# Designing a helical minibinder for an Mrr-like domain

A phenylalanine on a surface loop was the landmark of this site, with a valine and a leucine nearby and stretches of accessible backbone around them. The target was the restriction system protein Mrr-like N-terminal domain-containing protein from Thermoplasmata archaeon M9B2D, and the binder was a 64-residue miniprotein that faced it with two helices.

Target sequence: MKKKSPYSFKELSPGMQDAVRKGVYCPHCGQYAKAYCRPMGSQIAKFLIRLLRAHKLYGDDRFFTSRELYPKDNKSATDGVLARHWGLIEVADATNSMGAPAGSYKLTDKGRRFVQGVEFIESHAIIYNNELLRLDGSKLIEIRDAIGKKGNYDELMREV

Starting binder sequence: MTFEEELEQIIKDFKDNLRKIVKMYKRLGLGSDELEELFVQSVFLAIRKFQRQVEELIEKYAKQ

The predicted pose of the binder on its target:
Amino acid sequence: MKKKSPYSFKELSPGMQDAVRKGVYCPHCGQYAKAYCRPMGSQIAKFLIRLLRAHKLYGDDRFFTSRELYPKDNKSATDGVLARHWGLIEVADATNSMGAPAGSYKLTDKGRRFVQGVEFIESHAIIYNNELLRLDGSKLIEIRDAIGKKGNYDELMREV
Amino acid sequence: MTFEEELEQIIKDFKDNLRKIVKMYKRLGLGSDELEELFVQSVFLAIRKFQRQVEELIEKYAKQ
């Protein structure tokens, strides 16, 4: 891989790869660059449950916008897109959506299994510049772990 | 921590992951070929994670 610009982690020099683990400012443009360790958290898990309900009501083979998923409140859909790093959702683009708008989502088969409580995933995703470096964490988790004890997975799934 | 102590923790984490997998599939029941395959896939996920952790530990102590 040639070193021409820092568009992906693997294209960074070894020294720059180490630097983004701690966080650095680009000397040319001043933008902050850091790899982030993101947990599969309750907001992402709730997004996935809501997406499964949408599939059940309106069709397994379509994409849903964030507005369709959150018609009154709009802040949670931002975190939900992180689920793609675990392979749990597909995000619409020109090659896969057949007319769905950008920023639309559907569950993958793995995503459906995870929401239904029959799939384990890694607890964290290590992300640089919106690119997955790896899935990580010492624990494997299921959807109930992500929702947490106070989230009451069974109640959330009652409407699915 | 020593190499041996870190390795013991990695082994403990692997056993804990296996116990979680067994607990889930005991709760679900292994009544279909699909559920049996998902159980096997979950075990392979735990194995791959264990292998990665051991590889990283070896690399860590090779740099000392």
């Amino acid at each position: 891989m040639k070193k021409k610009s820092p568009y992906s982690f693997k294209e960074l020099s070894p020294g720059m790869q180490d630097a983004v683990r701690k966080g650095v400012y680009c000397p040319h443009c001043g933008q902050y660059a850091k790899a982030y360790c993101r947990p599969m958290g309750s907001q992402i898990a709730k997004f996935l449950i809501r997406l499964l309900r949408a599939h059940k009501l309106y069709g397994d083979d379509r994409f849903f916008t964030s507005r369709e998923l959150y018609p009154k409140d709009n802040k949670s859909a931002t975190d939900g897109v992180l689920a793609r790093h675990w392979g749990l959702i597909e995000v619409a683009d020109a090659t896969n959506s057949m007319g769905a708008p950008a920023g639309s989502y559907k569950l993958t088969d793995k995503g459906r299994r995870f929401v239904q409580g029959v799939e384990f995933i890694e607890s964290h995703a290590i992300i640089y510049n919106n690119e997955l470096l790896r899935l990580d964490g010492s624990k494997l988790i299921e959807i109930r772990d992500a929702i947490g004890k106070k989230g009451n997975y069974d109640e959330l799934m009652r409407e699915v | 921590m020593t190499f041996e102590e870190e390795l013991e923790q990695i082994i403990k984490d692997f056993k804990d992951n296996l116990r979680k997998i067994v607990k889930m599939y005991k709760r679900l029941g292994l009544g279909s070929d699909e559920l049996e395959e998902l159980f096997v896939q979950s075990v392979f996920l735990a194995i791959r994670k264990f292998q990665r952790q051991v590889e990283e530990l070896i690399e860590k102590y090779a740099k000392q």

Each design made one change to the best binder so far, called the reference, and was compared with it. All structures and outcomes came from computation, and none was measured in an experiment.

## 1. S42M

Ser42, on the binder's second helix, only grazed target Phe120 and Leu140. With methionine there, the design was predicted to bind far more weakly. It could not be placed reliably on the target, so its contacts were unknown. The longer side chain may have lacked room.

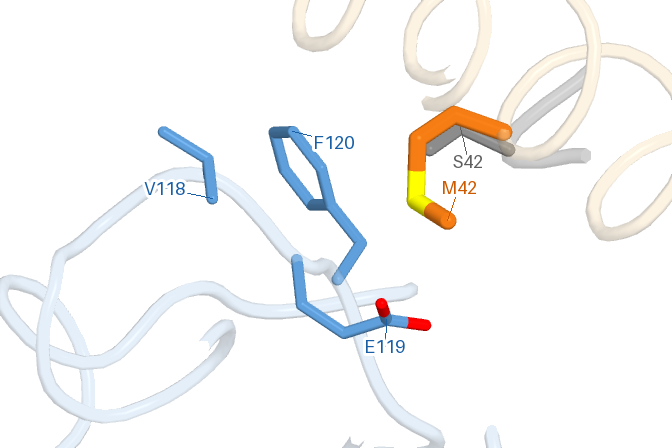
S42M is shown near target Val118, Glu119 and Phe120, with the old side chain gray, the new one orange and target residues blue. Each close-up shows one of several predicted models, with close polar atoms joined by dashes; a bond that most other predictions lack is treated as absent in the text.

## 2. R27K

Arg27, on the binder's first helix, formed a salt bridge with target Glu142 and lay near the positive target Arg144. The lysine design was predicted to bind far more weakly, and its position was uncertain. Lysine preserved the charge, so arginine's reach or its broad guanidinium group may have mattered.

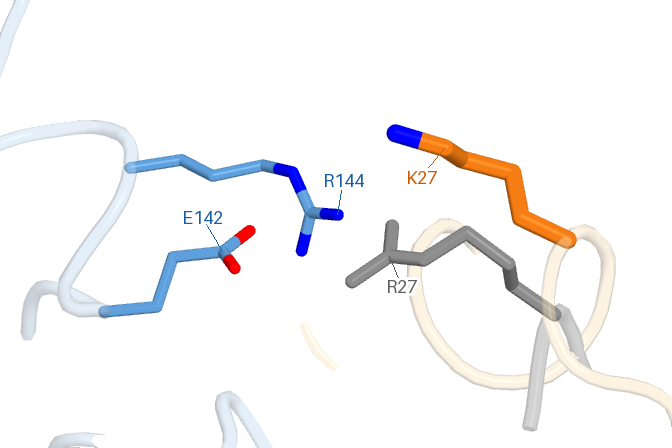
R27K is shown beside target Glu142 and Arg144.

## 3. L38D

Binder Leu38, on the second helix, rested against target Arg113 and Val118. Aspartate gave a design predicted to bind much more weakly, with no dependable bound structure. Although an acid can pair with arginine, replacing a nonpolar contact beside valine with a charge probably cost too much.

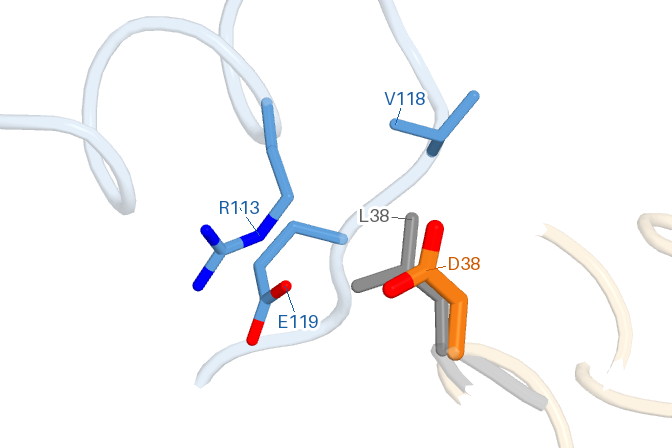
L38D appears with target Arg113, Val118 and Glu119.

## 4. K49R

Lys49, on the binder's second helix, hydrogen-bonded to the backbone of target Gly137 and lay against that residue and Ser138. The arginine design was predicted to bind about as tightly as the reference and was not kept.

Arg49 stayed against Gly137 but exchanged the hydrogen bond for a salt bridge with target Glu122, while binder Gln53 gained a hydrogen bond to Ser138. Gains and losses apparently balanced.

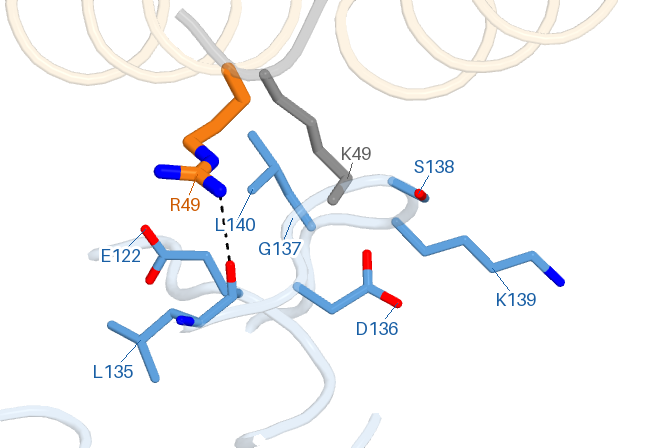
K49R is drawn with target Glu122 and the stretch from Leu135 to Leu140.

## 5. D13Y

Asp13, on the binder's first helix, made only marginal contact with target Ser138. With tyrosine, the design was predicted to bind far more tightly, and it became the reference, so later designs were built on D13Y.

Tyr13 settled against Ser138. Binder Asn17 also gained a hydrogen bond to the backbone of target Gly137, and binder Gln53 gained one to Ser138. The ring may have helped seat this loop against both helices.

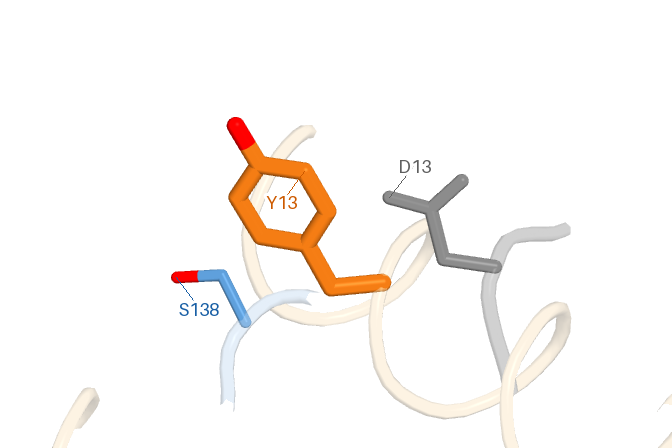
D13Y is shown next to target Ser138.

## 6. K20I

Binder Lys20, on the first helix, lay across target Phe120, hydrogen-bonded to the Leu140 backbone and formed a salt bridge with Asp145. The isoleucine design was predicted to bind far more weakly, and no trustworthy complex emerged. Isoleucine offered hydrocarbon but no charged tip, so losing the polar bonds was the likely cause.

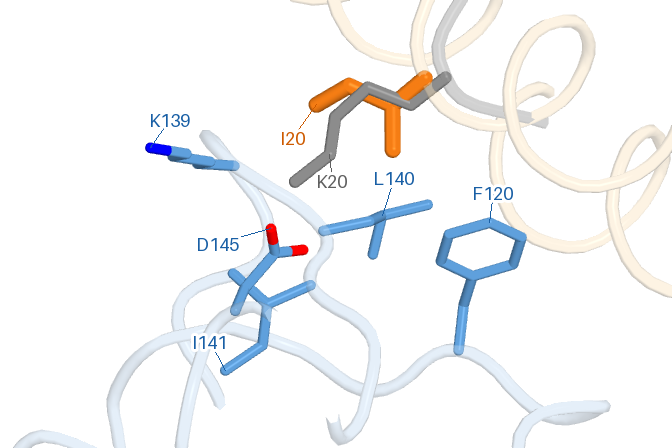
K20I appears among target Phe120, Leu140 and Asp145.

## 7. A46D

Ala46, on the binder's second helix, just brushed target Leu140. Carrying aspartate there, the binder was predicted to bind much more weakly. Asp46 made fuller contact with Leu140, but pressing a carboxylate against a hydrophobic side chain probably stripped away water without supplying a polar partner.

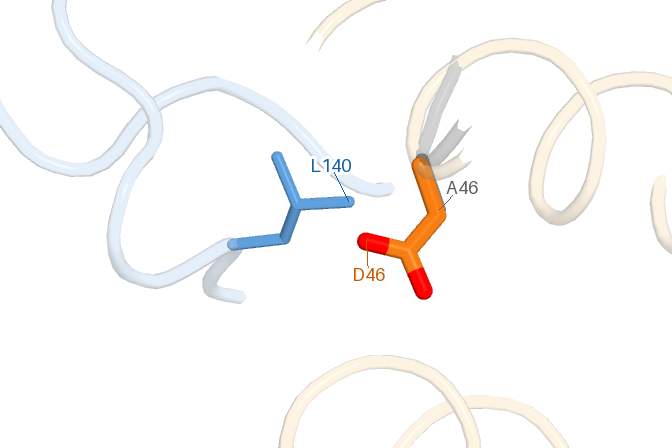
A46D is shown beside target Leu140.

## 8. Q53D

Binder Gln53, on the second helix, touched target Ser138 and hydrogen-bonded to it. The aspartate design was predicted to bind far more weakly.

Asp53 lost Ser138 and sat near the negative target Asp136. Binder Lys49 switched to pairing with Asp136, and binder Asn17 lost its bond to target Gly137. Charge repulsion and the lost hydrogen bonds plausibly outweighed the new pairing.

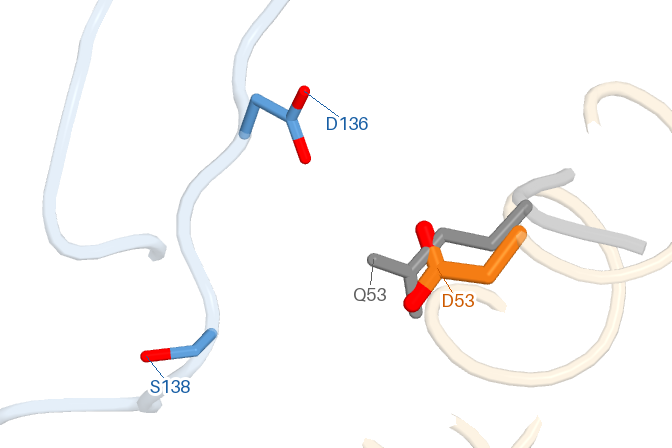
Q53D is drawn with target Asp136 and Ser138.

## 9. L45F

Leu45, on the binder's second helix, nestled against target Phe120 and Leu140. With phenylalanine, predicted binding was essentially unchanged, and leucine stayed.

The ring kept those contacts and also reached target Ile121 and Glu122. However, binder Asn17 and Tyr25 lost their bonds to the backbone of target Gly137 and Val118, respectively, which may have cancelled the extra packing.

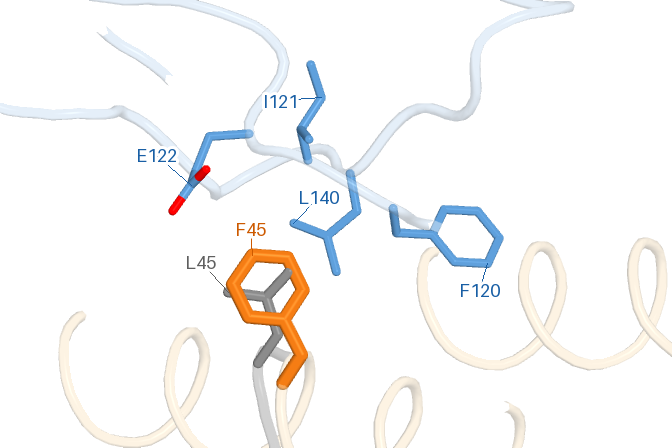
L45F appears with target Phe120, Ile121, Glu122 and Leu140.

## 10. E56W

Binder Glu56, late in the second helix, had no lasting contact with the target. Tryptophan produced a design predicted to bind far more weakly, without a reliable placement. The contacts did not explain this result.

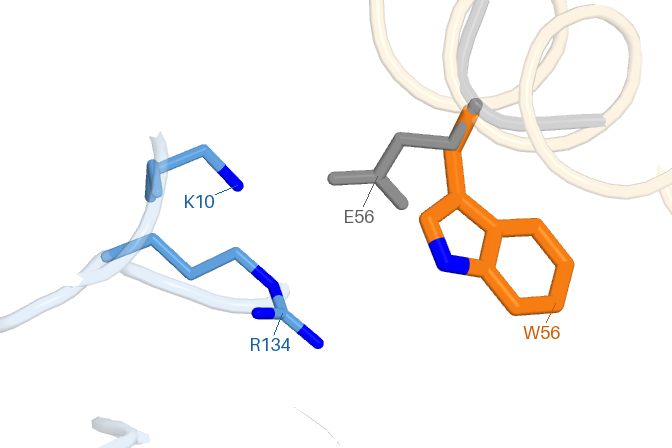
E56W is overlaid on the earlier design's pose, with target Lys10 and Arg134.

## 11. L38P

In the reference, binder Leu38 still leaned on target Arg113 and Val118. The proline design was predicted to bind more weakly. Pro38 scarcely reached Val118, and binder Met24 lost contact with target Gly117. As with aspartate, the loss of leucine's packing was a likely cause, and proline may also have distorted the helix.

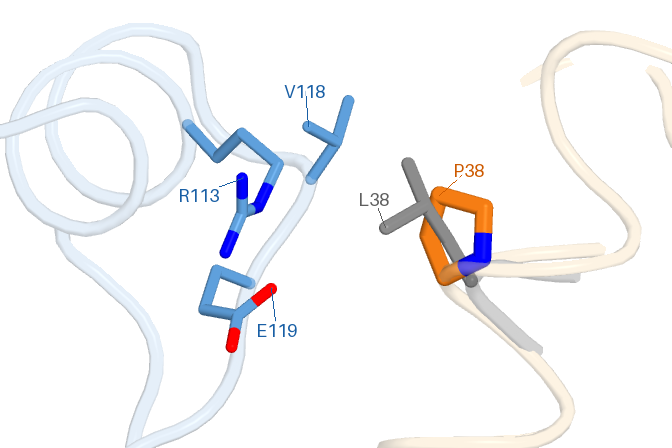
L38P is shown with target Arg113, Val118 and Glu119.

## 12. R27K

This change recurred with Tyr13 now in the binder, where Arg27 still paired with target Glu142 near Arg144. Again the design was predicted to bind far more weakly. This time its contacts were visible: Lys27 missed Glu142 and sat near target Arg144 and Lys150. It seemed to bear the repulsion without the compensating salt bridge.

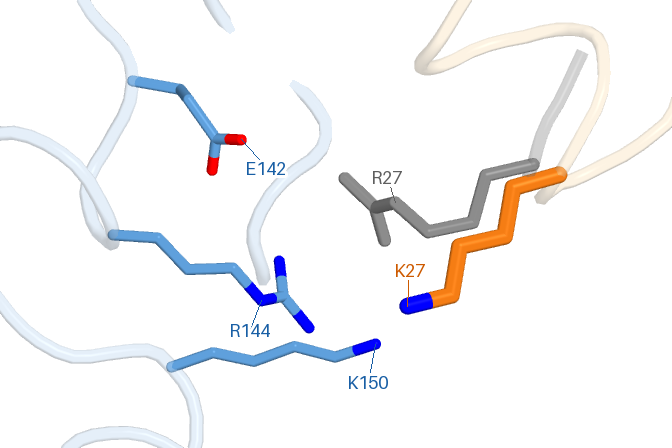
R27K is drawn with target Glu142, Arg144 and Lys150.

## 13. R27E

Glutamate reversed the charge of binder Arg27, the partner of target Glu142. The resulting design was predicted to bind more weakly. Glu27 found no stable partner, and binder Leu28 came away from target Val118. Loss of the salt bridge could account for both replacements, with glutamate perhaps costing less because target Arg144 did not repel it.

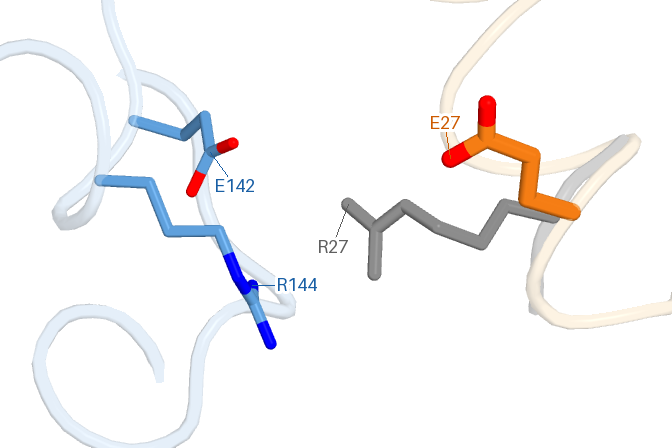
R27E appears beside target Glu142 and Arg144.

## 14. A46L

Leucine replaced binder Ala46, which had lightly touched target Leu140. This design was predicted to bind much more weakly and had no well-defined position on the target. Since both a charged and a hydrophobic replacement fared poorly, the space probably suited only a small side chain.

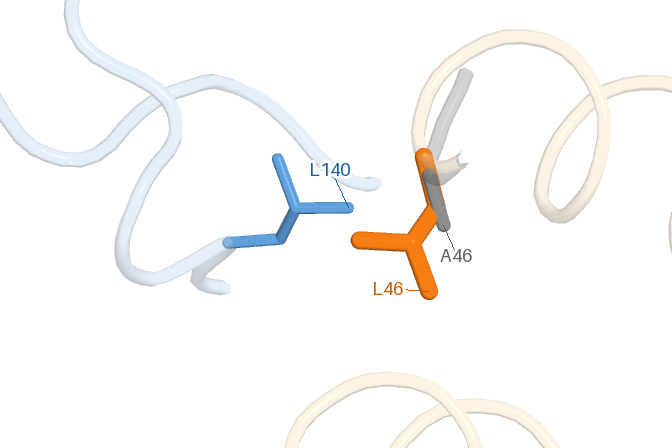
A46L is overlaid on the earlier design's pose, next to target Leu140.

## 15. N17H

Binder Asn17, on the first helix, hydrogen-bonded to the backbone of target Gly137, Ser138 and Leu140 and lay against Lys139 and Leu140. With histidine, the binder was predicted to bind far more weakly, and its placement was unresolved. A bulkier ring probably could not reproduce the donor and acceptor geometry of the compact amide.

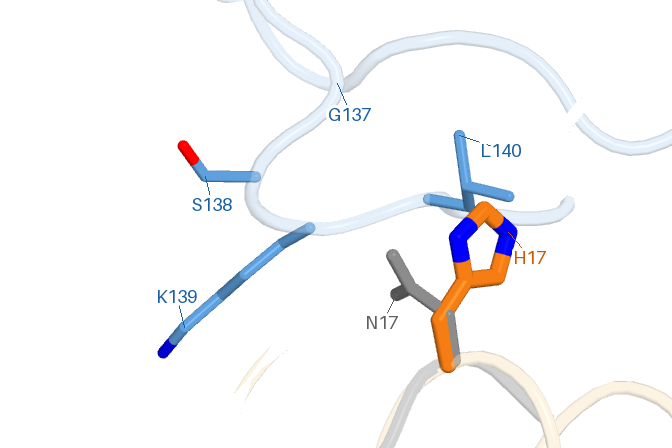
N17H is overlaid on the earlier design's pose, with target Gly137 through Leu140.

## 16. M24H

Met24, on the binder's first helix, spread over target Gly117, Val118, Phe120 and Glu142. Histidine gave a design predicted to bind far more weakly.

His24 hydrogen-bonded to the Gly117 backbone and still touched Phe120 and Glu142, but it left Val118. Some packing appeared elsewhere, while binder Asn17 lost its bond to target Gly137 and binder Lys49 its salt bridge with target Glu122. Flexible, nonpolar methionine likely fitted this patch better than a rigid, polar ring.

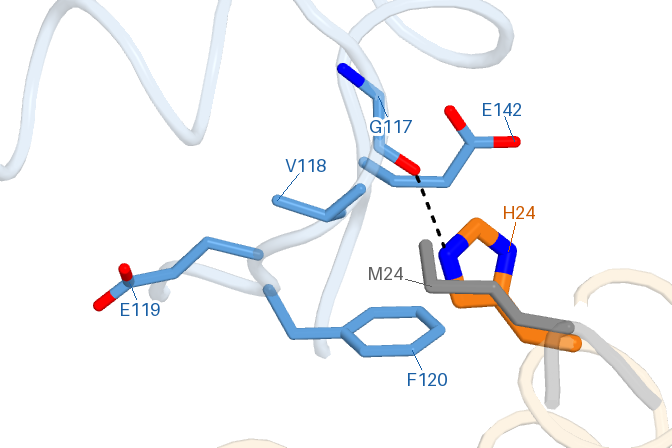
M24H is shown with target Gly117, Val118, Phe120 and Glu142.

## 17. Y13L

Binder Tyr13 lay against target Ser138. When leucine took its place, the design was predicted to bind much more weakly. Leu13 still touched Ser138, and binder Met24 lost target Gly117, which hardly explained so large a drop. Tyrosine's broad ring may have offered something that neither leucine nor aspartate could.

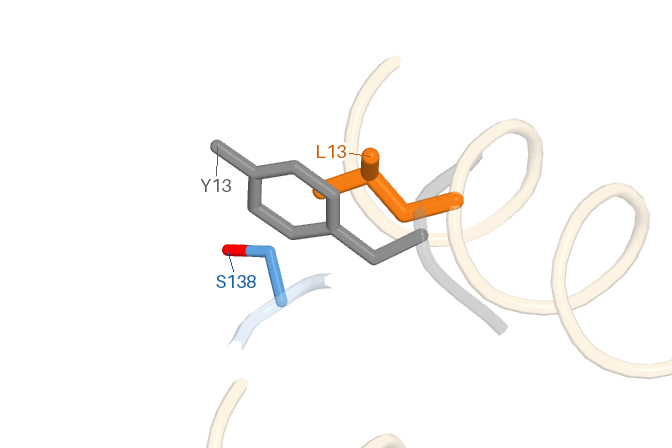
Y13L is drawn next to target Ser138.

## 18. Y25I

Tyr25, on the binder's first helix, hydrogen-bonded to the backbone of target Val118. The isoleucine design was predicted to bind far more weakly and yielded no credible bound arrangement. Shorter and lacking a hydroxyl, isoleucine presumably forfeited that bond.

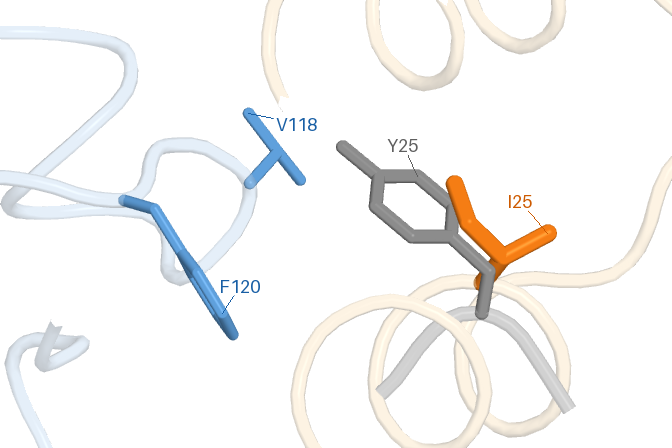
Y25I appears with target Val118 and Phe120.

## 19. K49V

In the reference, binder Lys49 touched target Gly137 and Glu122 and formed a salt bridge with the latter. With valine, the design was predicted to bind more tightly, and it became the reference.

Val49 retained only the Gly137 contact, while binder Asn17 lost its bond to target Ser138 and its contact with Lys139. These losses did not explain the gain. Since arginine had also paired with Glu122 without benefit, that bridge may not have repaid the cost of immobilizing a long, charged side chain.

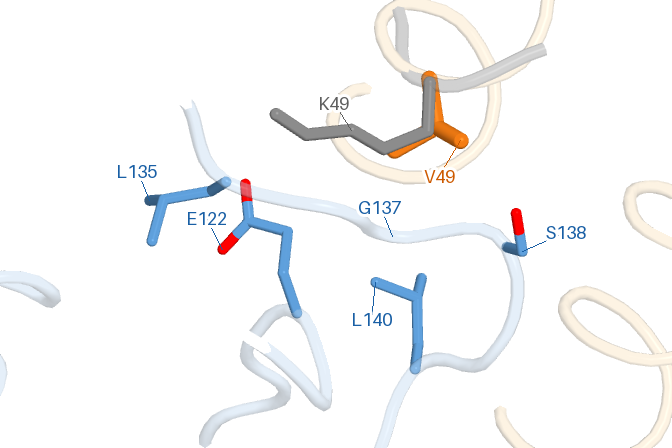
K49V is shown with target Glu122, Leu135, Gly137, Ser138 and Leu140.

## The resulting design

The best design overall carried D13Y and K49V and was predicted to bind far more tightly than the starting binder, with a confidently modelled interface.

Final binder sequence: MTFEEELEQIIKYFKDNLRKIVKMYKRLGLGSDELEELFVQSVFLAIRVFQRQVEELIEKYAKQ

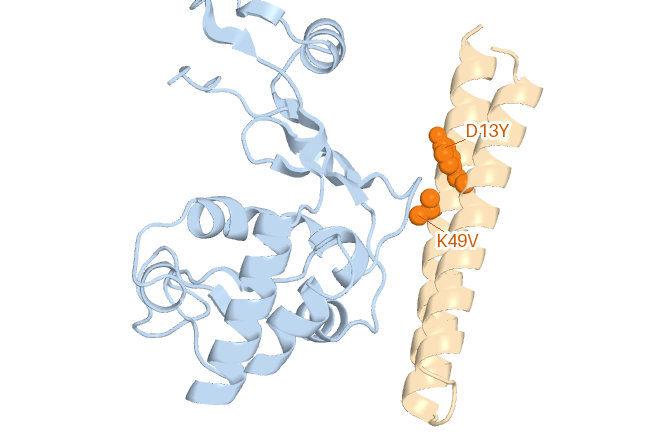
The whole final complex is shown with the target pale blue, the binder pale orange and the side chains that differ from the start as orange spheres.

## What this target wanted from a binder

The predictions favored nonpolar cover over target Val118, Phe120 and Leu140, supplied by binder Ile21, Met24, Leu38 and Leu45, with phenylalanine tolerated at 45. Around this patch they favored side chains that hydrogen-bonded to the target's loop backbone: the small amide of Asn17, the amine of Lys20 and the hydroxyl of Tyr25. Binder Lys20 and Arg27 also paired with target Asp145 and Glu142, respectively, and lysine was no substitute for that arginine. Along target Gly137 and Ser138, the preferred binder residues were tyrosine at 13, valine at 49 and glutamine at 53.

The predictions disfavored larger side chains at binder positions 42 and 46, aspartate beside the hydrophobic patch or near target Asp136, histidine at 17 or 24, proline at 38 and tryptophan at 56. They also argued against exchanging binder Lys20 or Tyr25 for a purely hydrophobic residue unable to bond to the target's backbone.